# Side-chain changes in a minibinder against Rhodococcus adenylyl-sulfate kinase

Target, adenylyl-sulfate kinase from Rhodococcus: MSTLVVLAGLPATGKTTVAREVASRLQWPYLRLDTIEHRITTAGIVPGTVGYSVLYALAADQLAVGVPVVVDSVSPVAASRDAWRKVASETGAEIVLIEVACSDVDEHRRRVRTRDVGIPGLAVPTWADIQDRDYEPWTSPHHVLDTAGQSVEESVEQVLRWIDVNPVREFSKGTR

Starting binder: MARRLSEGEREEAFERYARYVRFRAREYGMEATDEDIRQAFRIFIALEYPEYLEQFEPYFRPR

Backbone model:
Amino acid sequence: MSTLVVLAGLPATGKTTVAREVASRLQWPYLRLDTIEHRITTAGIVPGTVGYSVLYALAADQLAVGVPVVVDSVSPVAASRDAWRKVASETGAEIVLIEVACSDVDEHRRRVRTRDVGIPGLAVPTWADIQDRDYEPWTSPHHVLDTAGQSVEESVEQVLRWIDVNPVREFSKGTR
Amino acid sequence: MARRLSEGEREEAFERYARYVRFRAREYGMEATDEDIRQAFRIFIALEYPEYLEQFEPYFRPR
Repeated sequence: MSTLVVLAGLPATGKTTVAREVASRLQWPYLRLDTIEHRITTAGIVPGTVGYSVLYALAADQLAVGVPVVVDSVSPVAASRDAWRKVASETGAEIVLIEVACSDVDEHRRRVRTRDVGIPGLAVPTWADIQDRDYEPWTSPHHVLDTAGQSVEESVEQVLRWIDVNPVREFSKGTR
Repeated sequence: MARRLSEGEREEAFERYARYVRFRAREYGMEATDEDIRQAFRIFIALEYPEYLEQFEPYFRPR
């Protein structure tokens, strides 16, 4: 039985930092949509959803050979979230689907602005871009990780606890 | 077994996808042309909803 961990959410919520640290501590593969899309756009191809299609397929490969995986992507609409559930069900994996948010609006805006101090001419999401993004409300069961007012360590420990409550893994402590 | 979509449903699906592509292109410092959007939409339908290809065919070509 493998586990699919999906960290989803808007840019600048701390998603990537948490996802990378979780994968590192567990020594699980880490797959990031932005890595795939960077290669697509460097080739001069306007991004659509083909990067998601590649990401779903690579995650499924890991799960099919019994390897758990951490996925890092925005997943902004119900269809993309449903696609992750389909990957898990078709491979027989457990899914830990996590919405990463920053509920402190001022902190979230500050994080976005500090990322916007890069090279002139490079487009990075502005606060207005994030506010205008087509991001659907979550309507099915999932976990919410709110990074506002807490450390990276606190966020990582919460994710690890959600992974550990997999019902198949529960057994008594102290027996030998 | 695709259900038949109304013209309004097809237009909404396309417009929503186009908005996504333009947003993502802007994030990478690119401008999405109408041709880029049509190509991306064609690929999206072919990969995720192939049973709907014929119903969306008018959206894959220039107007």

All structures and binding effects described here are computed, not measured.

1. The first variant changes tyrosine 17 to arginine and glutamate 27 to threonine in the binder's first helix. Tyr17 packs against and hydrogen-bonds to target Thr49, while Glu27 forms a salt bridge with target Arg133. The takeaway is that predicted binding deteriorates sharply, and the starting design remains the current lead. No reliable binding arrangement emerges. Losing either interaction could be responsible.

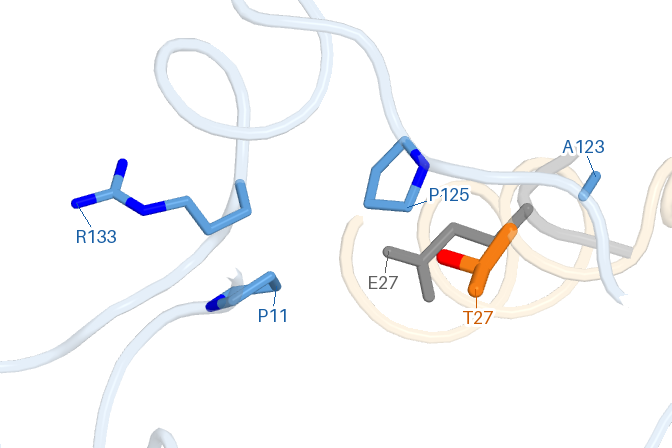
Glutamate 27 to threonine, with the old side chain gray, the new one orange, and target residues including Pro125 and Arg133 blue. Each close-up shows one of several predicted models, with close polar atoms joined by dashes; the text counts only contacts that most of the models share.

2. This variant changes glutamate 15 to arginine and arginine 24 to glutamine in helix 1, with aspartate 34 to glutamate and glutamate 35 to alanine in helix 2. Only Arg24 steadily touches the target, pairing with Glu37 and resting on Pro47, but lying near the like-charged Arg133. Against the current lead, the predicted advantage goes to the variant, which replaces it. Gln24 hydrogen-bonds to target Glu37 and the Gly48 backbone, and packs against Pro47 and Gly48. A neutral amide plausibly keeps polar contact without repulsion, although the other changes may contribute.

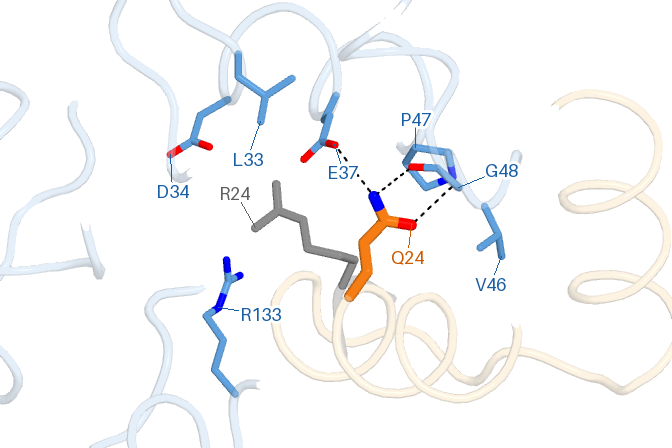
Arginine 24 to glutamine, with target Glu37, Pro47, Gly48 and Arg133.

3. Phenylalanine 23 to leucine, in helix 1, accompanies arginine 61 to tyrosine, in the tail. Phe23 lies against target Asp129, Asp132 and Arg133, whereas Arg61 has no stable contact. The variant is modelled as an improved binder and becomes the current lead. Leu23 packs only on Asp132, Tyr61 stays uninvolved, and binder Arg19 gains a hydrogen bond to the Asp132 backbone. The smaller side chain may let the helix settle better, but neither change is tested alone.

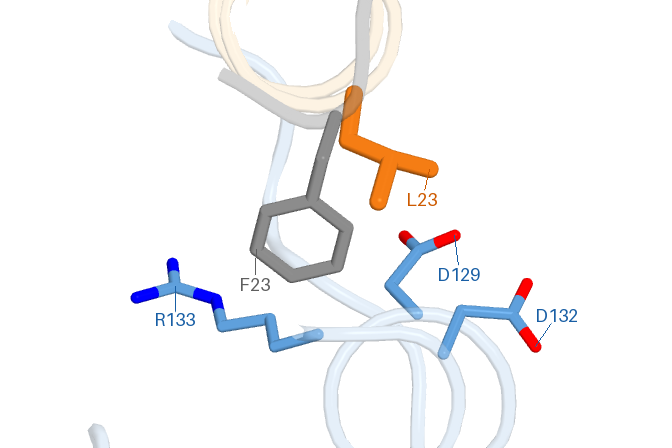
Phenylalanine 23 to leucine, with target Asp129, Asp132 and Arg133.

4. Phenylalanine 44 to leucine alters a helix 2 residue that only grazes target Thr49. Introduced into the current lead, it produces a large loss in predicted binding and is discarded. Leu44 also just brushes Thr49, while binder Tyr20 stops packing there. The effect may be indirect, as the contacts of position 44 do not explain it.

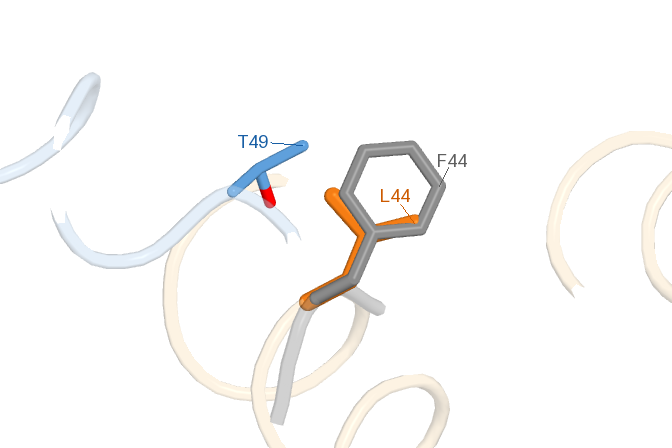
Phenylalanine 44 to leucine, with target Thr49.

5. The changes are leucine 23 to histidine, glutamine 24 to arginine, glutamine 39 to alanine (helix 2) and tyrosine 49 to histidine (the following loop). On the target, Leu23 touches Asp132, Gln24 engages Glu37, Pro47 and Gly48, and Tyr49 skims Ala79; Gln39 makes no lasting contact. The variant is classified as reducing predicted affinity and is set aside. His23 packs on Asp129 and Arg133, while Arg24 pairs with Glu37 but gives up Pro47 and Gly48. Its renewed proximity to Arg133 is a likely cost, as is the loss of binder Arg26's salt bridge to Asp129.

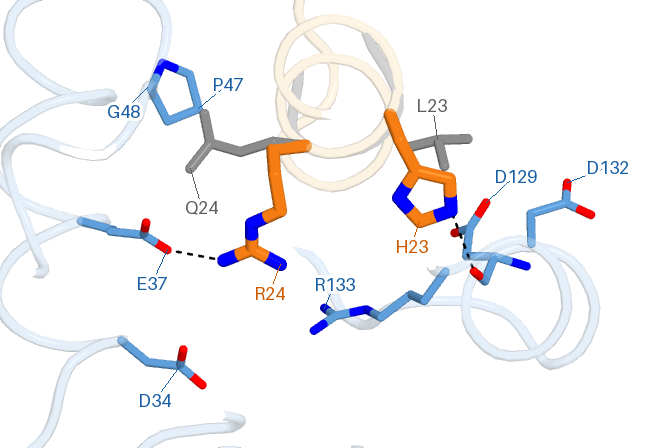
Glutamine 24 to arginine and leucine 23 to histidine, with target Glu37, Asp129, Asp132 and Arg133.

6. Arginine 15 to glutamate, leucine 23 to phenylalanine, glutamine 24 to arginine and tyrosine 61 to arginine all restore starting residues. Of the outgoing residues, only Leu23 and Gln24 hold the target, at Asp132 and at Glu37, Pro47 and Gly48 respectively. The computed binding verdict is much worse, so the current lead stands. Arg24 again approaches target Arg133, Phe23 packs on Asp129 and Arg133, and binder Arg19 and Arg26 lose their bonds to Asp132. This supports leucine and glutamine at 23 and 24, without separating their effects.

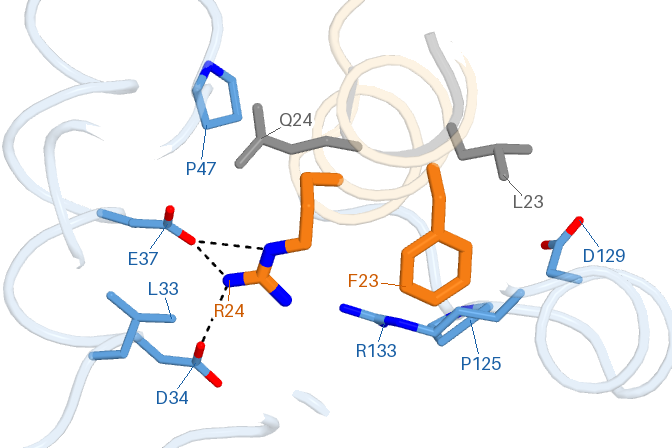
Glutamine 24 to arginine and leucine 23 to phenylalanine, with target Glu37, Asp129 and Arg133.

7. Tyrosine 49 to histidine now appears alone, replacing the loop residue that skims target Ala79. Here predicted binding holds roughly steady, and the change is not retained. His49 has no persistent contact, suggesting that the Ala79 contact matters little and that variant 5 suffers from its other changes.

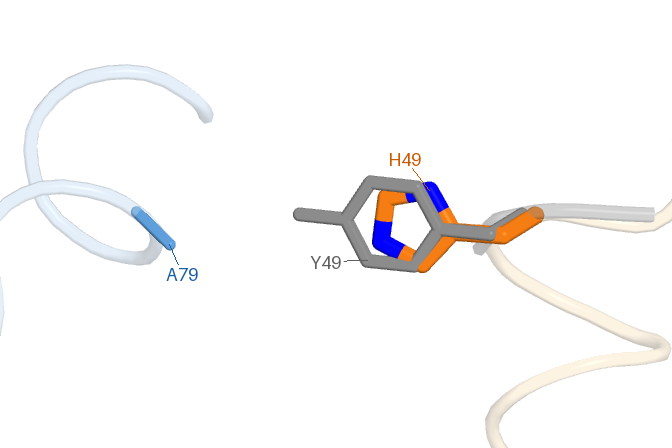
Tyrosine 49 to histidine, with target Ala79.

8. Arginine 19 to tyrosine replaces a helix 1 residue that forms a salt bridge with target Asp134 and a hydrogen bond to the Asp132 backbone. The predicted advantage lies heavily with the current lead, which is kept. Tyr19 finds no steady partner, and the binder shifts, losing its Arg16 bridge to target Glu136, Arg26 bridge to Asp129 and Leu23 packing on Asp132. Arg19 probably anchors the helix along this acidic stretch, as a neutral ring cannot.

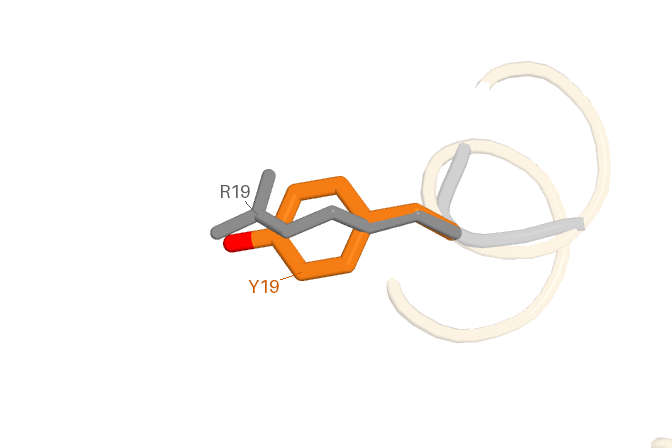
Arginine 19 to tyrosine, with the old binder laid onto the new pose and no target residue close enough to draw.

9. Leucine 47 to glutamine concerns a helix 2 residue in light contact with target Val50 and Ser53. The variant behaves computationally as a severely compromised binder and is dropped. Gln47 hydrogen-bonds to Ser53, but the binder moves, so that its Glu48 loses a hydrogen bond to that serine and its Tyr20 leaves target Thr49. A nonpolar residue here may help hold the binder in position.

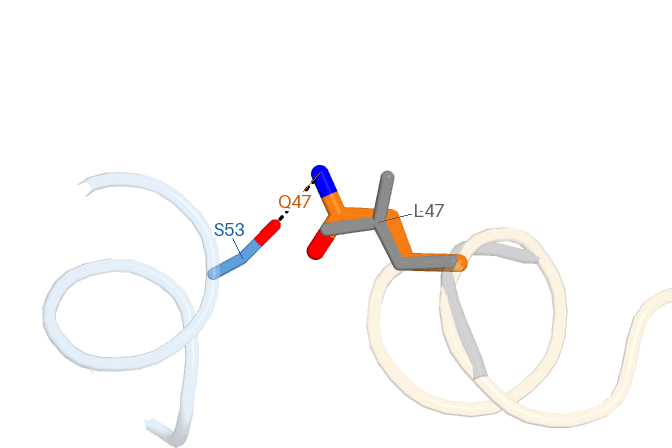
Leucine 47 to glutamine near target Ser53, with the old binder laid onto the new pose.

10. Arginine 26 to glutamine affects a helix 1 residue that forms salt bridges with target Asp129 and Asp132. In the current lead, it produces a loss in predicted binding and is not adopted. Gln26 hardly reaches Asp129. These aspartates appear to call for the length and positive charge of arginine.

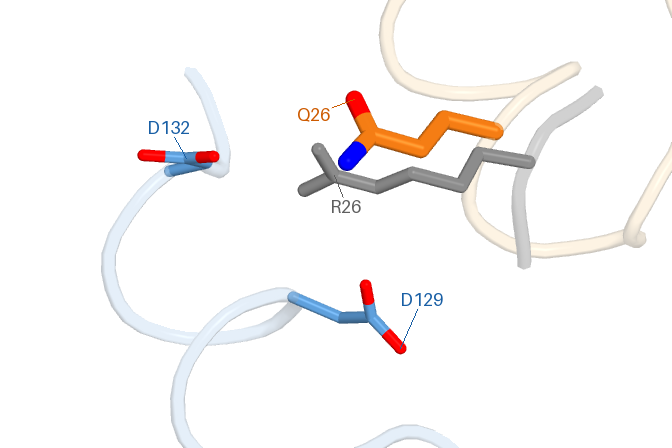
Arginine 26 to glutamine, with target Asp129 and Asp132.

11. Aspartate 36 to tyrosine changes a helix 2 residue resting on target Val46. It is classified as strongly reducing predicted affinity, leaving the current lead in place. Tyr36 keeps the packing and adds a hydrogen bond to the Val46 backbone, but binder Tyr17 loses its hydrogen bonds to target Thr49, and binder Tyr28 stops packing on Glu37. The bulky ring may disturb how the target loop sits against the binder.

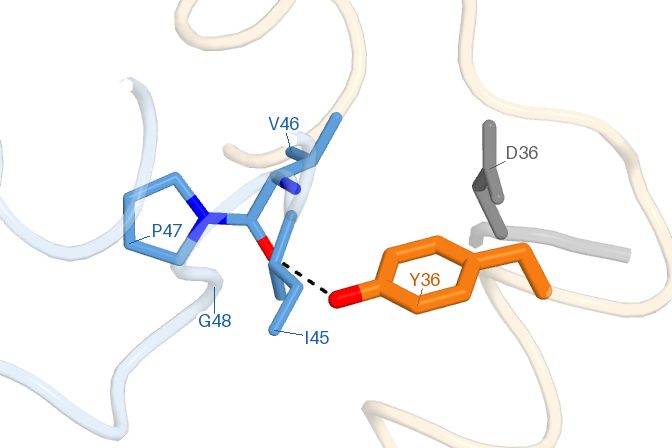
Aspartate 36 to tyrosine, with target Ile45, Val46, Pro47 and Gly48.

12. This variant combines tyrosine 20 to serine, arginine 26 to histidine and glutamate 27 to isoleucine in helix 1 with glycine 29 to phenylalanine in the adjoining loop. On the target, Tyr20 packs against Gly48 and Thr49, Arg26 pairs with Asp129 and Asp132, and Glu27 touches Pro125 and pairs with Arg133, though near the like-charged Asp129. Gly29 has no regular contact. The predicted binding verdict is far worse, and nothing is kept. The complex cannot be modelled with confidence, plausibly because packing and charge pairing disappear together.

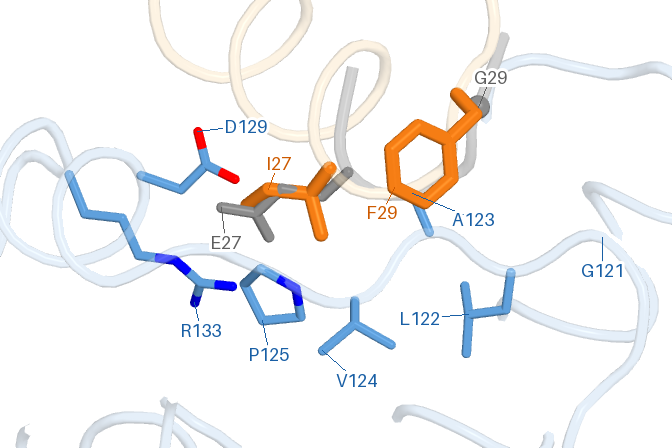
Glutamate 27 to isoleucine and glycine 29 to phenylalanine, laid onto the earlier design's pose near target Pro125, Asp129 and Arg133.

13. Alanine 40 to leucine enlarges a helix 2 residue that scarcely reaches target Gly48. The takeaway is that predicted binding improves, making this the current lead. Leu40 packs on target Val46 and Gly48, apparently filling nonpolar space that alanine leaves open. Binder Ala25 also gains contact with Val46 as Asp36 loses it, and binder Glu48 now rests on target Tyr56.

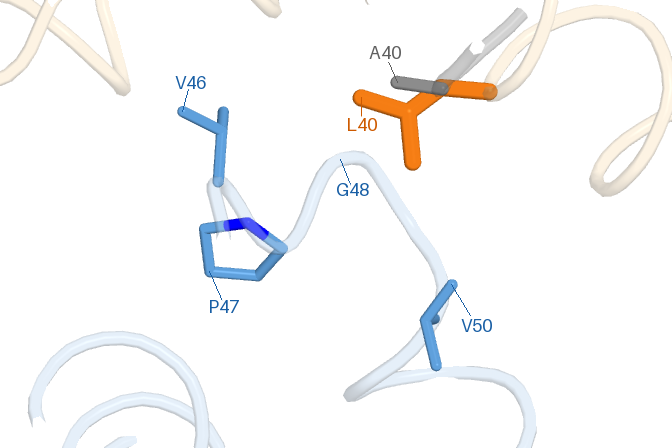
Alanine 40 to leucine, with target Val46, Pro47, Gly48 and Val50.

14. Phenylalanine 44 to glycine removes a side chain that now packs on target Thr49. Compared with the current lead, the variant has the predicted advantage and takes over. Gly44 makes minimal contact with Thr49, and binder Tyr17 loses its hydrogen bonds there, but binder Leu47 and Glu48 gain packing on target Ser53. Helix 2 may now approach more closely. Smaller is not simply better, however, since leucine fares badly here in variant 4, before Leu40 is present.

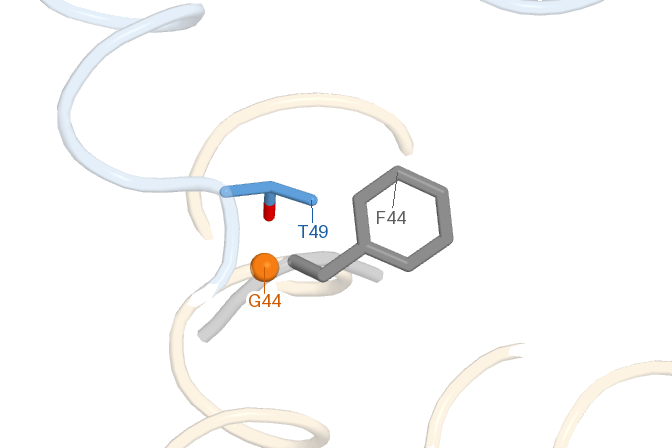
Phenylalanine 44 to glycine, with target Thr49.

15. Tyrosine 17 to glutamate and leucine 47 to isoleucine replace residues packing on target Thr49 and Ser53, respectively. The variant is modelled as a compromised binder and is not carried forward. Ile47 keeps its contact, but Glu17 only grazes Thr49 and binder Glu48 stops packing on Ser53. Losing the aromatic ring is a plausible cause, though isoleucine's different branching may also matter.

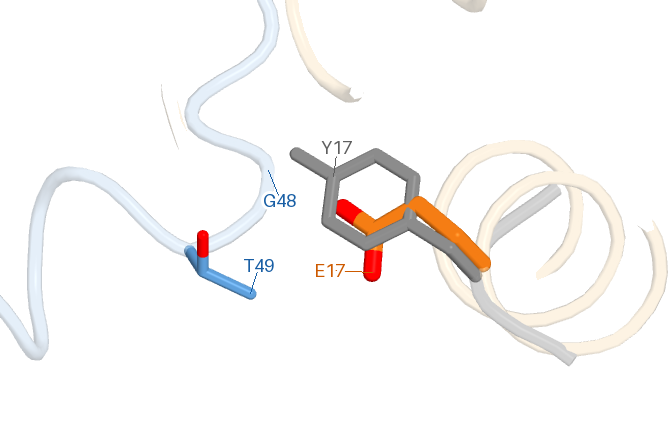
Tyrosine 17 to glutamate, with target Gly48 and Thr49.

16. Glutamate 31 to aspartate, in the loop between the helices, accompanies glutamate 48 to arginine, in helix 2. Glu31 brushes target Val46, while Glu48 hydrogen-bonds to target Ser53 and packs on Ser53 and Tyr56. Together the changes produce a loss in predicted binding, and the current lead remains. Asp31 still brushes Val46, whereas Arg48 leaves its former partners for target Ala83, making it the likelier cause.

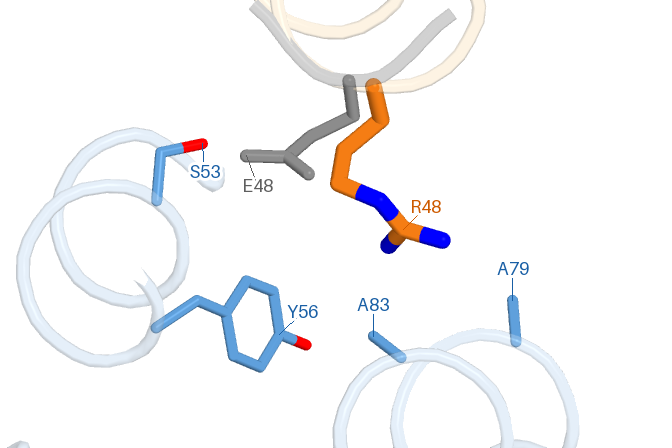
Glutamate 48 to arginine, with target Ser53, Tyr56, Ala79 and Ala83.

The best design is variant 14, which accumulates the changes of variants 2, 3 and 13. It has a confidently modelled interface and is predicted to bind far better than the starting design.

Final binder: MARRLSEGEREEAFRRYARYVRLQAREYGMEATEADIRQLFRIGIALEYPEYLEQFEPYFYPR

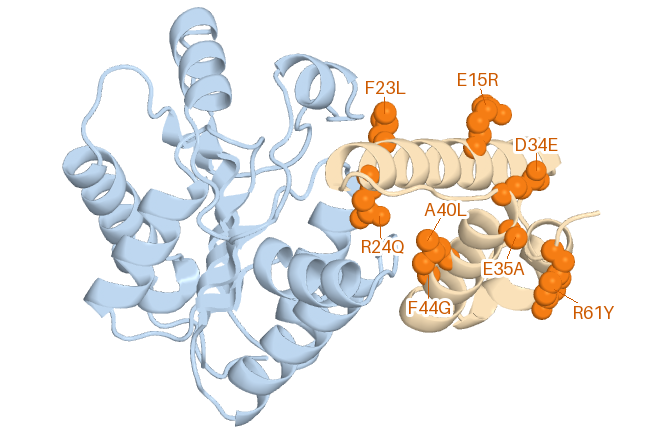
The final complex, with the target pale blue, the binder pale orange, and side chains that differ from the start as orange spheres.

The predictions favor a first helix that matches the target's charges: binder Arg16 opposite Glu136, Arg19 opposite Asp134, Arg26 opposite Asp129 and Asp132, and Glu27 opposite Arg133. Single changes support the arginines at 19 and 26 most directly. Less certainly, binder position 23 suits leucine over a ring, and position 24 suits a neutral amide that reaches target Glu37 without repelling Arg133.

Along the target loop from Gly44 to Thr49, the predictions favor close packing from binder Tyr17, Tyr20, Tyr28, Met30 and Leu40, with glycine at 44 alongside that leucine. Target Ser53 and Tyr56 are best met by binder Leu47 and Glu48. The predictions argue against neutralizing the arginines at 19 and 26, or placing tyrosine at 36, leucine at 44 or glutamine at 47. A new hydrogen bond appears to be worth little when it displaces the surrounding contacts.